Interviewer: The target is large ribosomal subunit protein uL23 from Candidatus Komeilibacteria: MAHRILLKPIISEKTTLLHGHNQYVFKVASDANKIMIKRAIKEAFHADPSHVRIIRVQGKEVRRGNIKGRRASYKKAIVSMPAGVTLPVYEGV

The starting binder is an antibody Fv: VH: QVQLQQPGAELVKPGASVKLSCKASGYNFDIRQMHWVKQRPGRGLEWIGRIVTTVPFTAYNEKFKSKATLQVDKPSSTAYMQLSSLTSEDSAVYYCARYEFTDSGGYFYWGQGTTLTVSS VL: QAVVTQESALTTSPGETVTLTCRSSTGAVTTSNDANWVQEKPDHLFTGLIGGTSERVPGVPARFSGSLIGDKAALTITGGQTEDEAIYFCALRYGVHYVFGGGTKLTVL

Modelled complex:
């Protein structure tokens, strides 16, 4: 059974500006690679990315009293679409 | 070959909810993308929505957005559509249709349909 | 809201070629609309025939073919048979949504 590859779109003021440059940002599964992410975008949106960049984001350090900890690291992907192709990232959220 | 098994009929009362099932089986039984379609007497077909198992995005026809909820149970390879606040307008045949991607688009394998009757 | 239009009825004879069409209210049908064709026989027996405009579902007879003709999607049945008497629906994709046509009743006399 195929597992979830795209976890959620990352929507912020910064990422919304990227939509004007045909770039879309997603939180992705820790084992996701570029091939899996391209497939998931095609499955979700019927669209083929021109490029995928994966960024590992280190979890923030957190403190509770005198005990230090760290939030889990996660992956994000920046998905570039060809000119004229937009992703409806606000549908199904 | 993918086979989609739906119960033949469901009888429910107005105001209730029902959960229609669609069990995928056969050689290639993975549910990747499942669609649901309503057919009322006559010839019309209405697309209700679809669910994709690899993403958190479920898309609905706006007409059905407050009526239908789509789910997939991966361990049992079973897709579900819940219909809420049932009225006589919900009496119809409901099909599941499993989408298979190809290089240039895709095609559907269809279930047998479930006849839902909403009656006092 | 897009409307998908099909002929309400067509008549053909065994051995003849018949073409069913599928028109979009939003403009010309293209490959991005992922035209799909479905056959309905009694009792509510649905069989997918064509998807991706022209791609035959495995197991569907070669006499069924899909194409774009002018601004429409088309289903062509080359050398039709009496068992091809059925209702044929097309579906077009807009974004991630599908819209069905009203269906064409094909009579084979």
């Amino acid at each position: 059974m195929a597992h979830r590859i795209l976890l959620k779109p990352i929507i912020s003021e910064k990422t919304t500006l990227l939509h004007g440059h045909n770039q879309y940002v997603f939180k992705v599964a820790s084992d996701a690679n570029k091939i899996m992410i391209k497939r998931a975008i095609k499955e979700a949106f019927h669209a083929d990315p021109s490029h995928v960049r994966i960024i590992r984001v280190q979890g923030k350090e957190v403190r509770r009293g005198n005990i230090k900890g760290r939030r889990a690291s996660y992956k994000k992907a920046i998905v570039s679409m060809p000119a004229g192709v937009t992703l409806p990232v606000y549908e199904g959220v | 070959q993918v086979q989609l098994q739906q119960p033949g009929a469901e009888l429910v009362k107005p105001g209730a909810s029902v959960k229609l099932s669609c069990k995928a089986s056969g050689y290639n039984f993975d549910i990747r993308q499942m669609h649901w379609v309503k057919q009322r007497p006559g010839r019309g077909l209405e697309w209700i929505g679809r669910i994709v198992t690899t993403v958190p995005f479920t898309a609905y026809n706006e007409k059905f957005k407050s009526k239908a909820t789509l789910q997939v149970d991966k361990p049992s390879s079973t897709a579900y559509m819940q219909l809420s606040s049932l009225t006589s307008e919900d009496s119809a045949v409901y099909y599941c249709a499993r989408y298979e991607f190809t290089d240039s688009g895709g095609y559907f394998y269809w279930g047998q349909g479930t006849t839902l009757t909403v009656s006092s | 809201q897009a409307v998908v239009t099909q002929e309400s009825a067509l008549t053909t004879s065994p051995g003849e070629t018949v073409t069913l069409t599928c028109r979009s209210s939003t403009g010309a049908v293209t490959t991005s609309n992922d035209a799909n064709w479905v056959q309905e026989k009694p009792d509510h027996l649905f069989t997918g025939l064509i998807g991706g405009t022209s791609e035959r579902v495995p197991g569907v007879p070669a006499r069924f073919s899909g194409s774009l003709i002018g601004d429409k999607a088309a289903l062509t049945i080359t050398g039709g048979q009496t068992e091809d008497e059925a209702i044929y629906f097309c579906a077009l994709r807009y974004g991630v949504h599908y819209v069905f046509g009203g269906g064409t009743k094909l009579t084979v006399l």

Where do they meet?

Designer: At the target's N-terminal stretch through P9, its R39 to F45 helix and the adjoining H46, plus F26 and residues near its C-terminus. HC and LC mark the antibody's heavy and light chains, each numbered sequentially; unprefixed residues are the target's. All structures and binding effects here are predicted, not measured.

Interviewer: Is binding enhanced by HC R32E, in CDR-H1?

Designer: No, it is predicted to diminish. Arginine forms a salt bridge with E43, despite lying near the positive R39. Glutamate turns that attraction into likely repulsion, and a new hydrogen bond from LC R93 to H46 does not compensate.

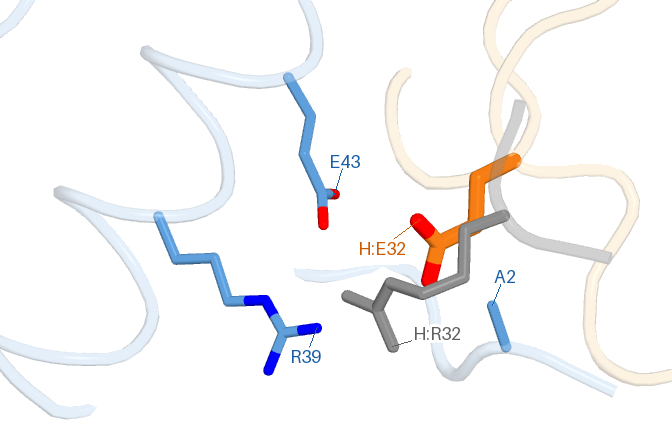
HC R32E near A2, R39 and E43, with the old side chain gray, the new one orange and target residues blue. Dashes in these pictures mark polar contacts in a single prediction; only those that persist from model to model count as bonds in the text.

Interviewer: Can HC T54W, in CDR-H2, be regarded as beneficial?

Designer: No, it is modelled as detrimental. Threonine makes backbone hydrogen bonds with I5 and L6 and also bonds to E43. Tryptophan trades these for packing against A40 and E43, so its bulk probably disrupts the backbone pairing.

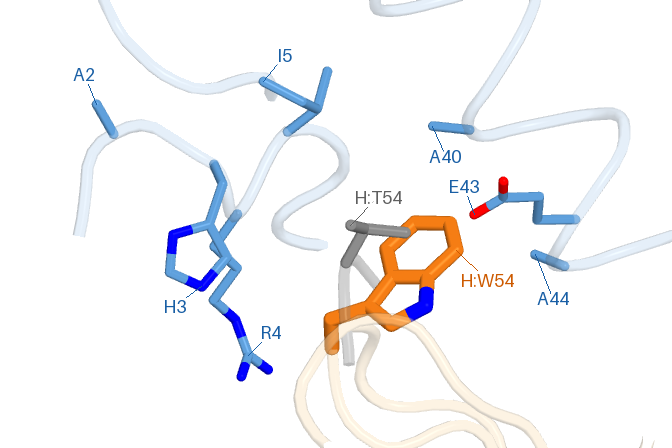
HC T54W with A2 to I5, A40, E43 and A44.

Interviewer: How does LC R93T, in CDR-L3, affect affinity?

Designer: Predicted affinity decreases. Arginine rests against H46, which the shorter threonine only grazes, so reach seems to matter. The HC T54 hydrogen bond to E43 also disappears.

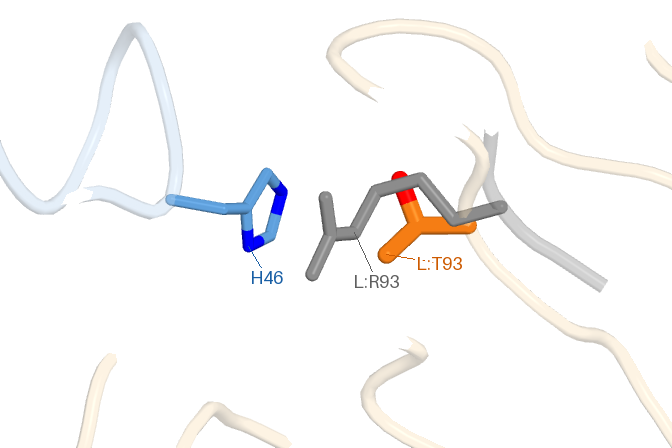
LC R93T beside H46.

Interviewer: Does HC R50L, in CDR-H2, make the binder stickier?

Designer: No, far less sticky in the prediction. Arginine hydrogen-bonds to the backbone of A44, near the helix's end, where carbonyls often welcome a donor. Leucine's side chain cannot supply one, and no reliable binding arrangement emerges.

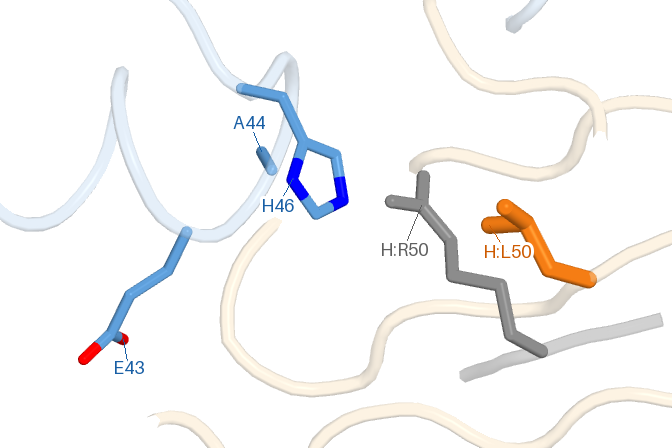
HC R50L with E43, A44 and H46.

Interviewer: Does HC R32Y enhance binding?

Designer: No, computed binding is diminished. Tyrosine gives up the E43 salt bridge and finds no lasting contact, while HC D30 loses its bond to A2. An aromatic ring appears a poor substitute for arginine.

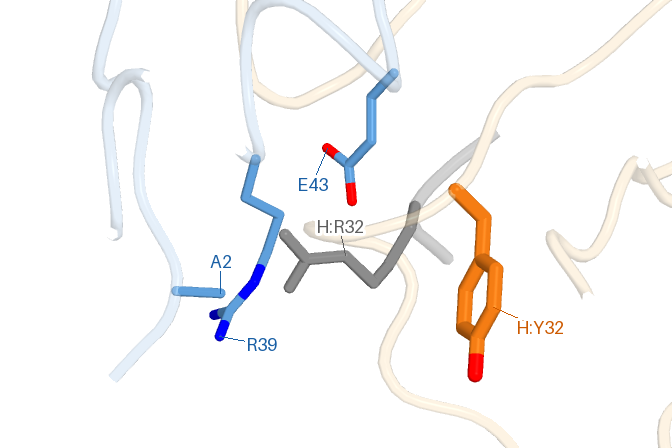
HC R32Y near A2, R39 and E43.

Interviewer: Is HC D30W, in CDR-H1, beneficial?

Designer: No, it is predicted to be detrimental. Aspartate touches M1 and hydrogen-bonds to the backbone of A2. Tryptophan lies against both but drops the bond, suggesting that extra surface does not repay that loss.

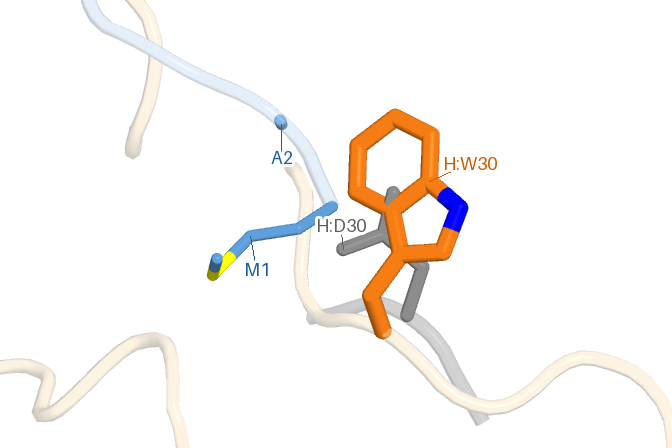
HC D30W with M1 and A2.

Interviewer: What does HC F57W, in CDR-H2, do to affinity?

Designer: It has no discernible predicted effect. Phenylalanine sits against a largely hydrophobic patch of P9, F26, F45 and G92. Tryptophan keeps P9, F26 and F45, leaves G92 and reaches L6, K8 and V93. Either ring seems to suit the patch.

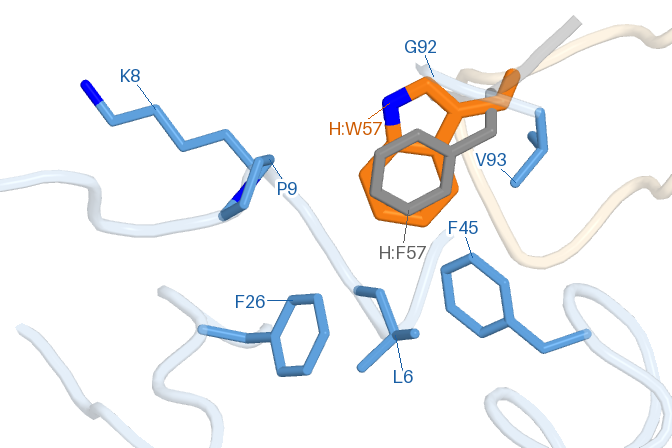
HC F57W among L6, K8, P9, F26, F45, G92 and V93.

Interviewer: Is the binder stickier with HC Y99K, in CDR-H3?

Designer: No, it is expected to be far less sticky. Tyrosine leans on H46; with lysine, the complex has no dependable geometry. A flexible, charged chain presumably cannot replace the ring's flat surface.

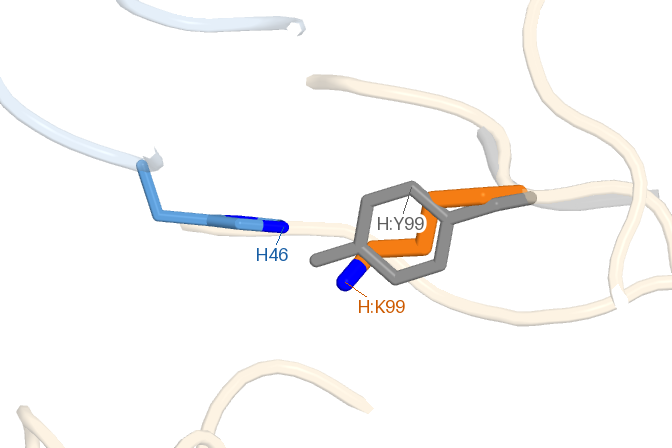
HC Y99K laid onto the parent's pose beside H46.

Interviewer: Is binding enhanced by HC V55E, in CDR-H2?

Designer: No, predicted binding is greatly diminished. Valine nestles among L6, A40 and A44, all nonpolar. Glutamate leaves the binder's placement uncertain, plausibly because burying a charge there is costly.

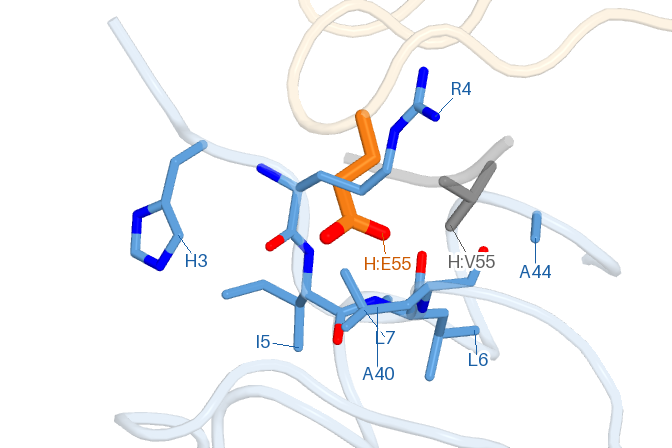
HC V55E laid onto the parent's pose, with H3 to L7, A40 and A44.

Interviewer: Can HC D103R, in CDR-H3, be considered beneficial?

Designer: No, it is modelled as highly detrimental, with no convincing complex. Aspartate only brushes K42, so direct contact explains little. Arginine might repel that lysine or reshape the loop.

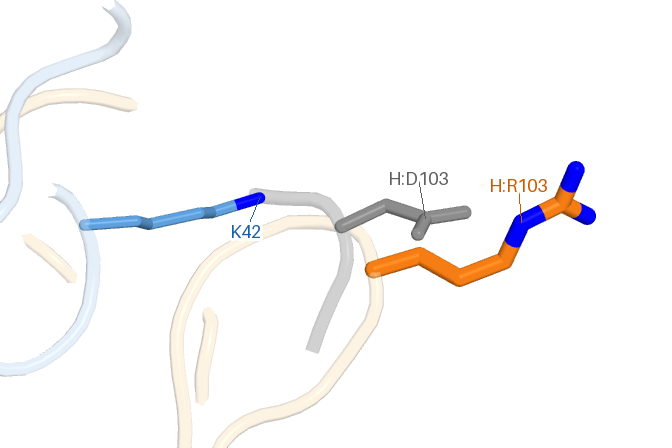
HC D103R near K42.

Interviewer: Evaluate the effect of HC T53W, in CDR-H2, on affinity.

Designer: Computed affinity hardly changes. Threonine skims A2, H3 and R4, and tryptophan skims A2 and R4. HC D30 and HC T54 lose bonds to A2 and L6, while HC Q33 gains one to H46, perhaps offsetting them.

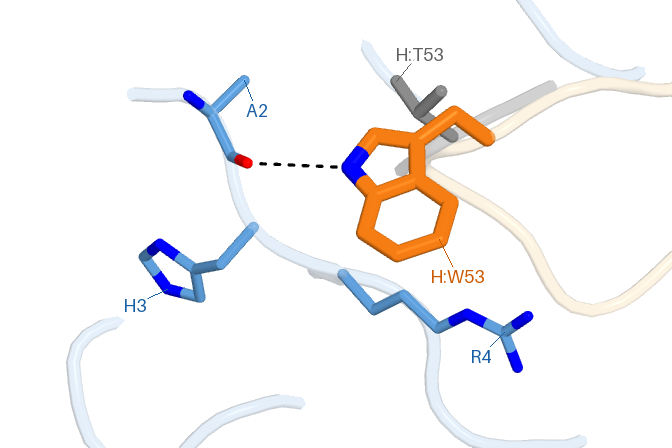
HC T53W with A2, H3 and R4.

Interviewer: Does HC F101M, in CDR-H3, make it stickier?

Designer: Yes, it is predicted to be stickier, and this design becomes the parent. Phenylalanine contacts K42, E43 and H46. Methionine keeps K42 and E43, and HC R50 now also presses against A44. A flexible side chain may let the antibody settle better along the helix.

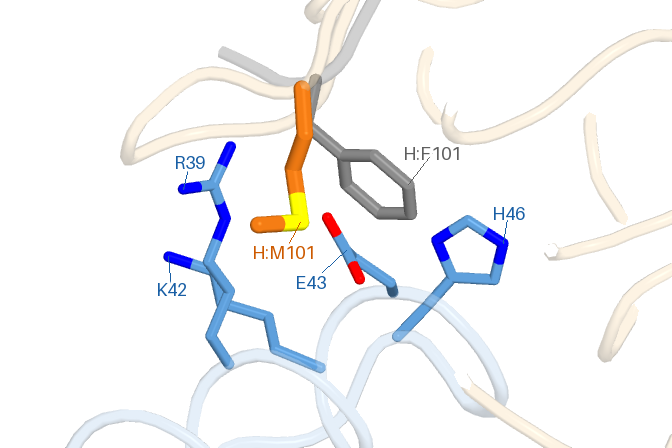
HC F101M with R39, K42, E43 and H46.

Interviewer: Is binding enhanced by HC Q33D, in CDR-H1?

Designer: No, modelled binding is sharply diminished. Glutamine hydrogen-bonds to the backbone of E43. Aspartate is shorter, lacks the amide donor and brings negative charge toward that acidic residue, which may explain why no trustworthy pose results.

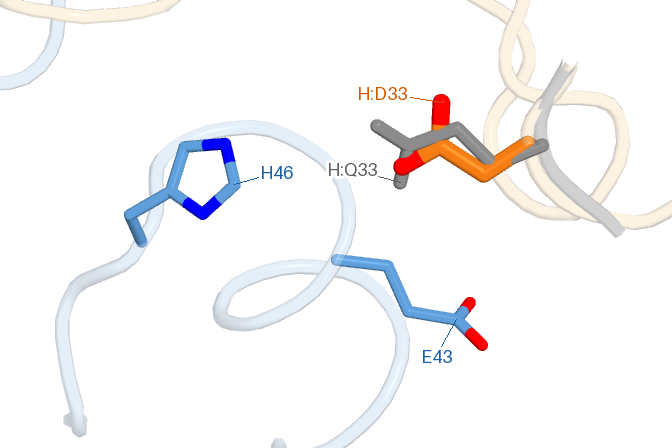
HC Q33D laid onto the parent's pose, with E43 and H46.

Interviewer: Is LC G95H, in CDR-L3, beneficial?

Designer: No, it is predicted to be inconsequential. Glycine and histidine each make only glancing contact with H46, so the added ring apparently finds little to engage.

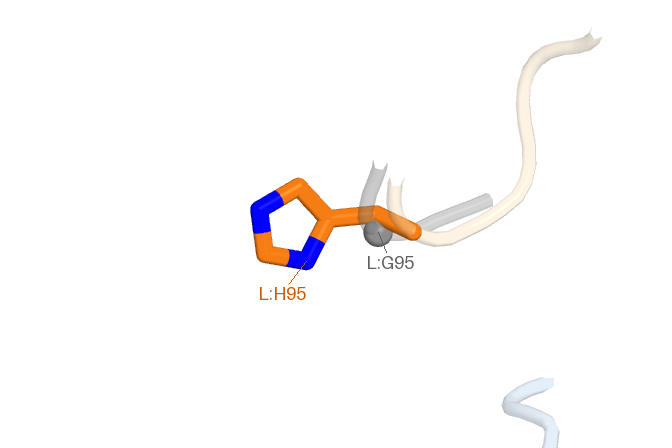
Close-up of LC G95H, with no target residue near enough to draw.

Interviewer: How does HC Q33E affect affinity?

Designer: Predicted affinity decreases steeply. Glutamate matches glutamine's length, yet loses the bond to E43's backbone and only grazes E43 and H46. Packing against I5, R39 and A44 also goes, though LC H97 gains a bond to E91. Both acids fare badly, which points to the neutral amide rather than length alone.

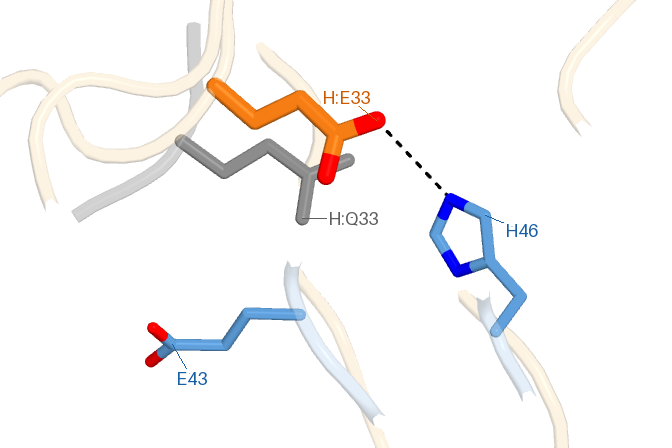
HC Q33E with E43 and H46.

Interviewer: Does HC R32K make the binder stickier?

Designer: No, far less sticky, as modelled. In this parent, arginine lies against A2 and R39 besides pairing with E43. Lysine keeps the charge but holds no contact consistently, and packing on I5, A40 and A44 is lost elsewhere. Arginine's reach and broad guanidinium group probably matter.

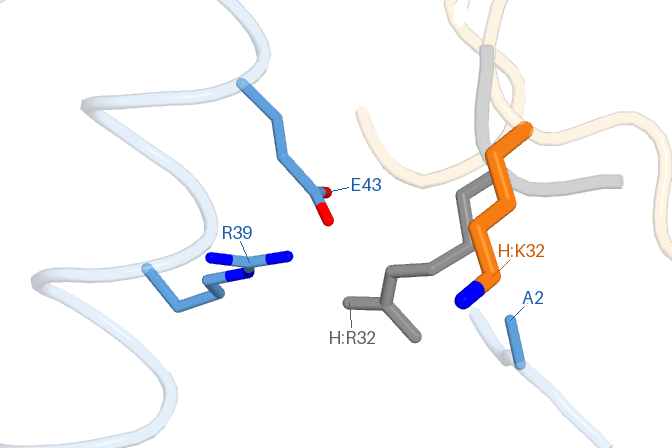
HC R32K near A2, R39 and E43.

Interviewer: Does HC T54A enhance binding?

Designer: No, predicted binding is essentially unaltered. Alanine loses the E43 hydrogen bond, but keeps the backbone bonds to I5 and L6 and touches A40 as well as I5. Taken with tryptophan, this suggests that a small residue preserving the backbone pairing counts more than the hydroxyl.

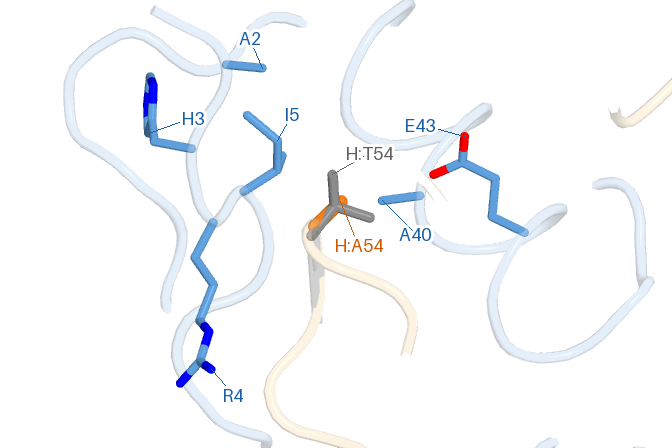
HC T54A with A2 to I5, A40 and E43.

Interviewer: Can HC P56S, in CDR-H2, be regarded as beneficial?

Designer: Yes, it is computed to be beneficial, and it is kept. Proline contacts L6 and L7 but has no backbone NH. Serine has one, and forms a backbone hydrogen bond with L6 while still touching L7, which likely extends the pairing. HC F57 gains L6, L7 and K8 but leaves V89, and HC V55 lets go of A40 and A44.

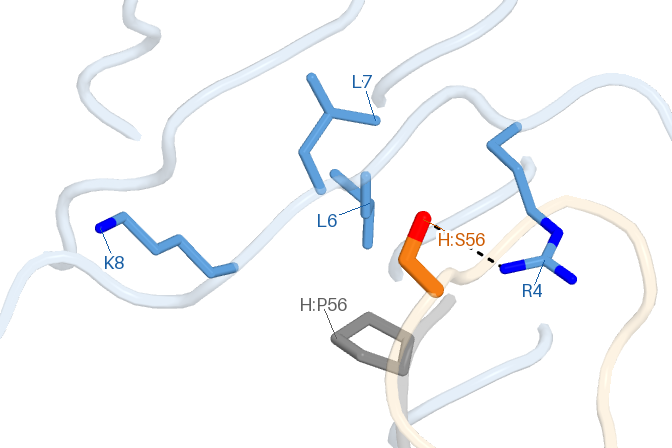
HC P56S with R4, L6, L7 and K8.

Interviewer: Which design is best overall?

Designer: The one carrying HC F101M and HC P56S. Its predicted binding is far better than the starting antibody's, with moderate confidence in the interface.

Its sequence is: VH: QVQLQQPGAELVKPGASVKLSCKASGYNFDIRQMHWVKQRPGRGLEWIGRIVTTVSFTAYNEKFKSKATLQVDKPSSTAYMQLSSLTSEDSAVYYCARYEMTDSGGYFYWGQGTTLTVSS VL: QAVVTQESALTTSPGETVTLTCRSSTGAVTTSNDANWVQEKPDHLFTGLIGGTSERVPGVPARFSGSLIGDKAALTITGGQTEDEAIYFCALRYGVHYVFGGGTKLTVL

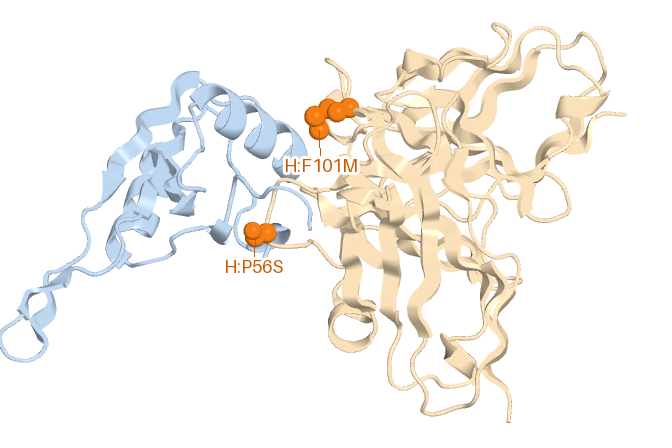
The whole final complex, with the target pale blue, the binder pale orange and mutated side chains as orange spheres.

Interviewer: What does this target want from a binder?

Designer: Along I5 and L6, the predictions favor backbone pairing with CDR-H2, through a small residue at HC 54 and serine over proline at HC 56. They favor nonpolar valine at HC 55 and an aromatic at HC 57 against P9, F26 and F45.

At the helix, they favor arginine at HC 32 for E43's charge, glutamine at HC 33 and arginine at HC 50 for the backbone of E43 and A44, and methionine over phenylalanine at HC 101. H46 is served by HC Y99 and LC R93.

They argue against acids at HC 32, 33 or 55, lysine at HC 32 or 99, arginine at HC 103, and tryptophan at HC 30 or 54. Added bulk at HC 53, HC 57 or LC 95 brings no predicted gain.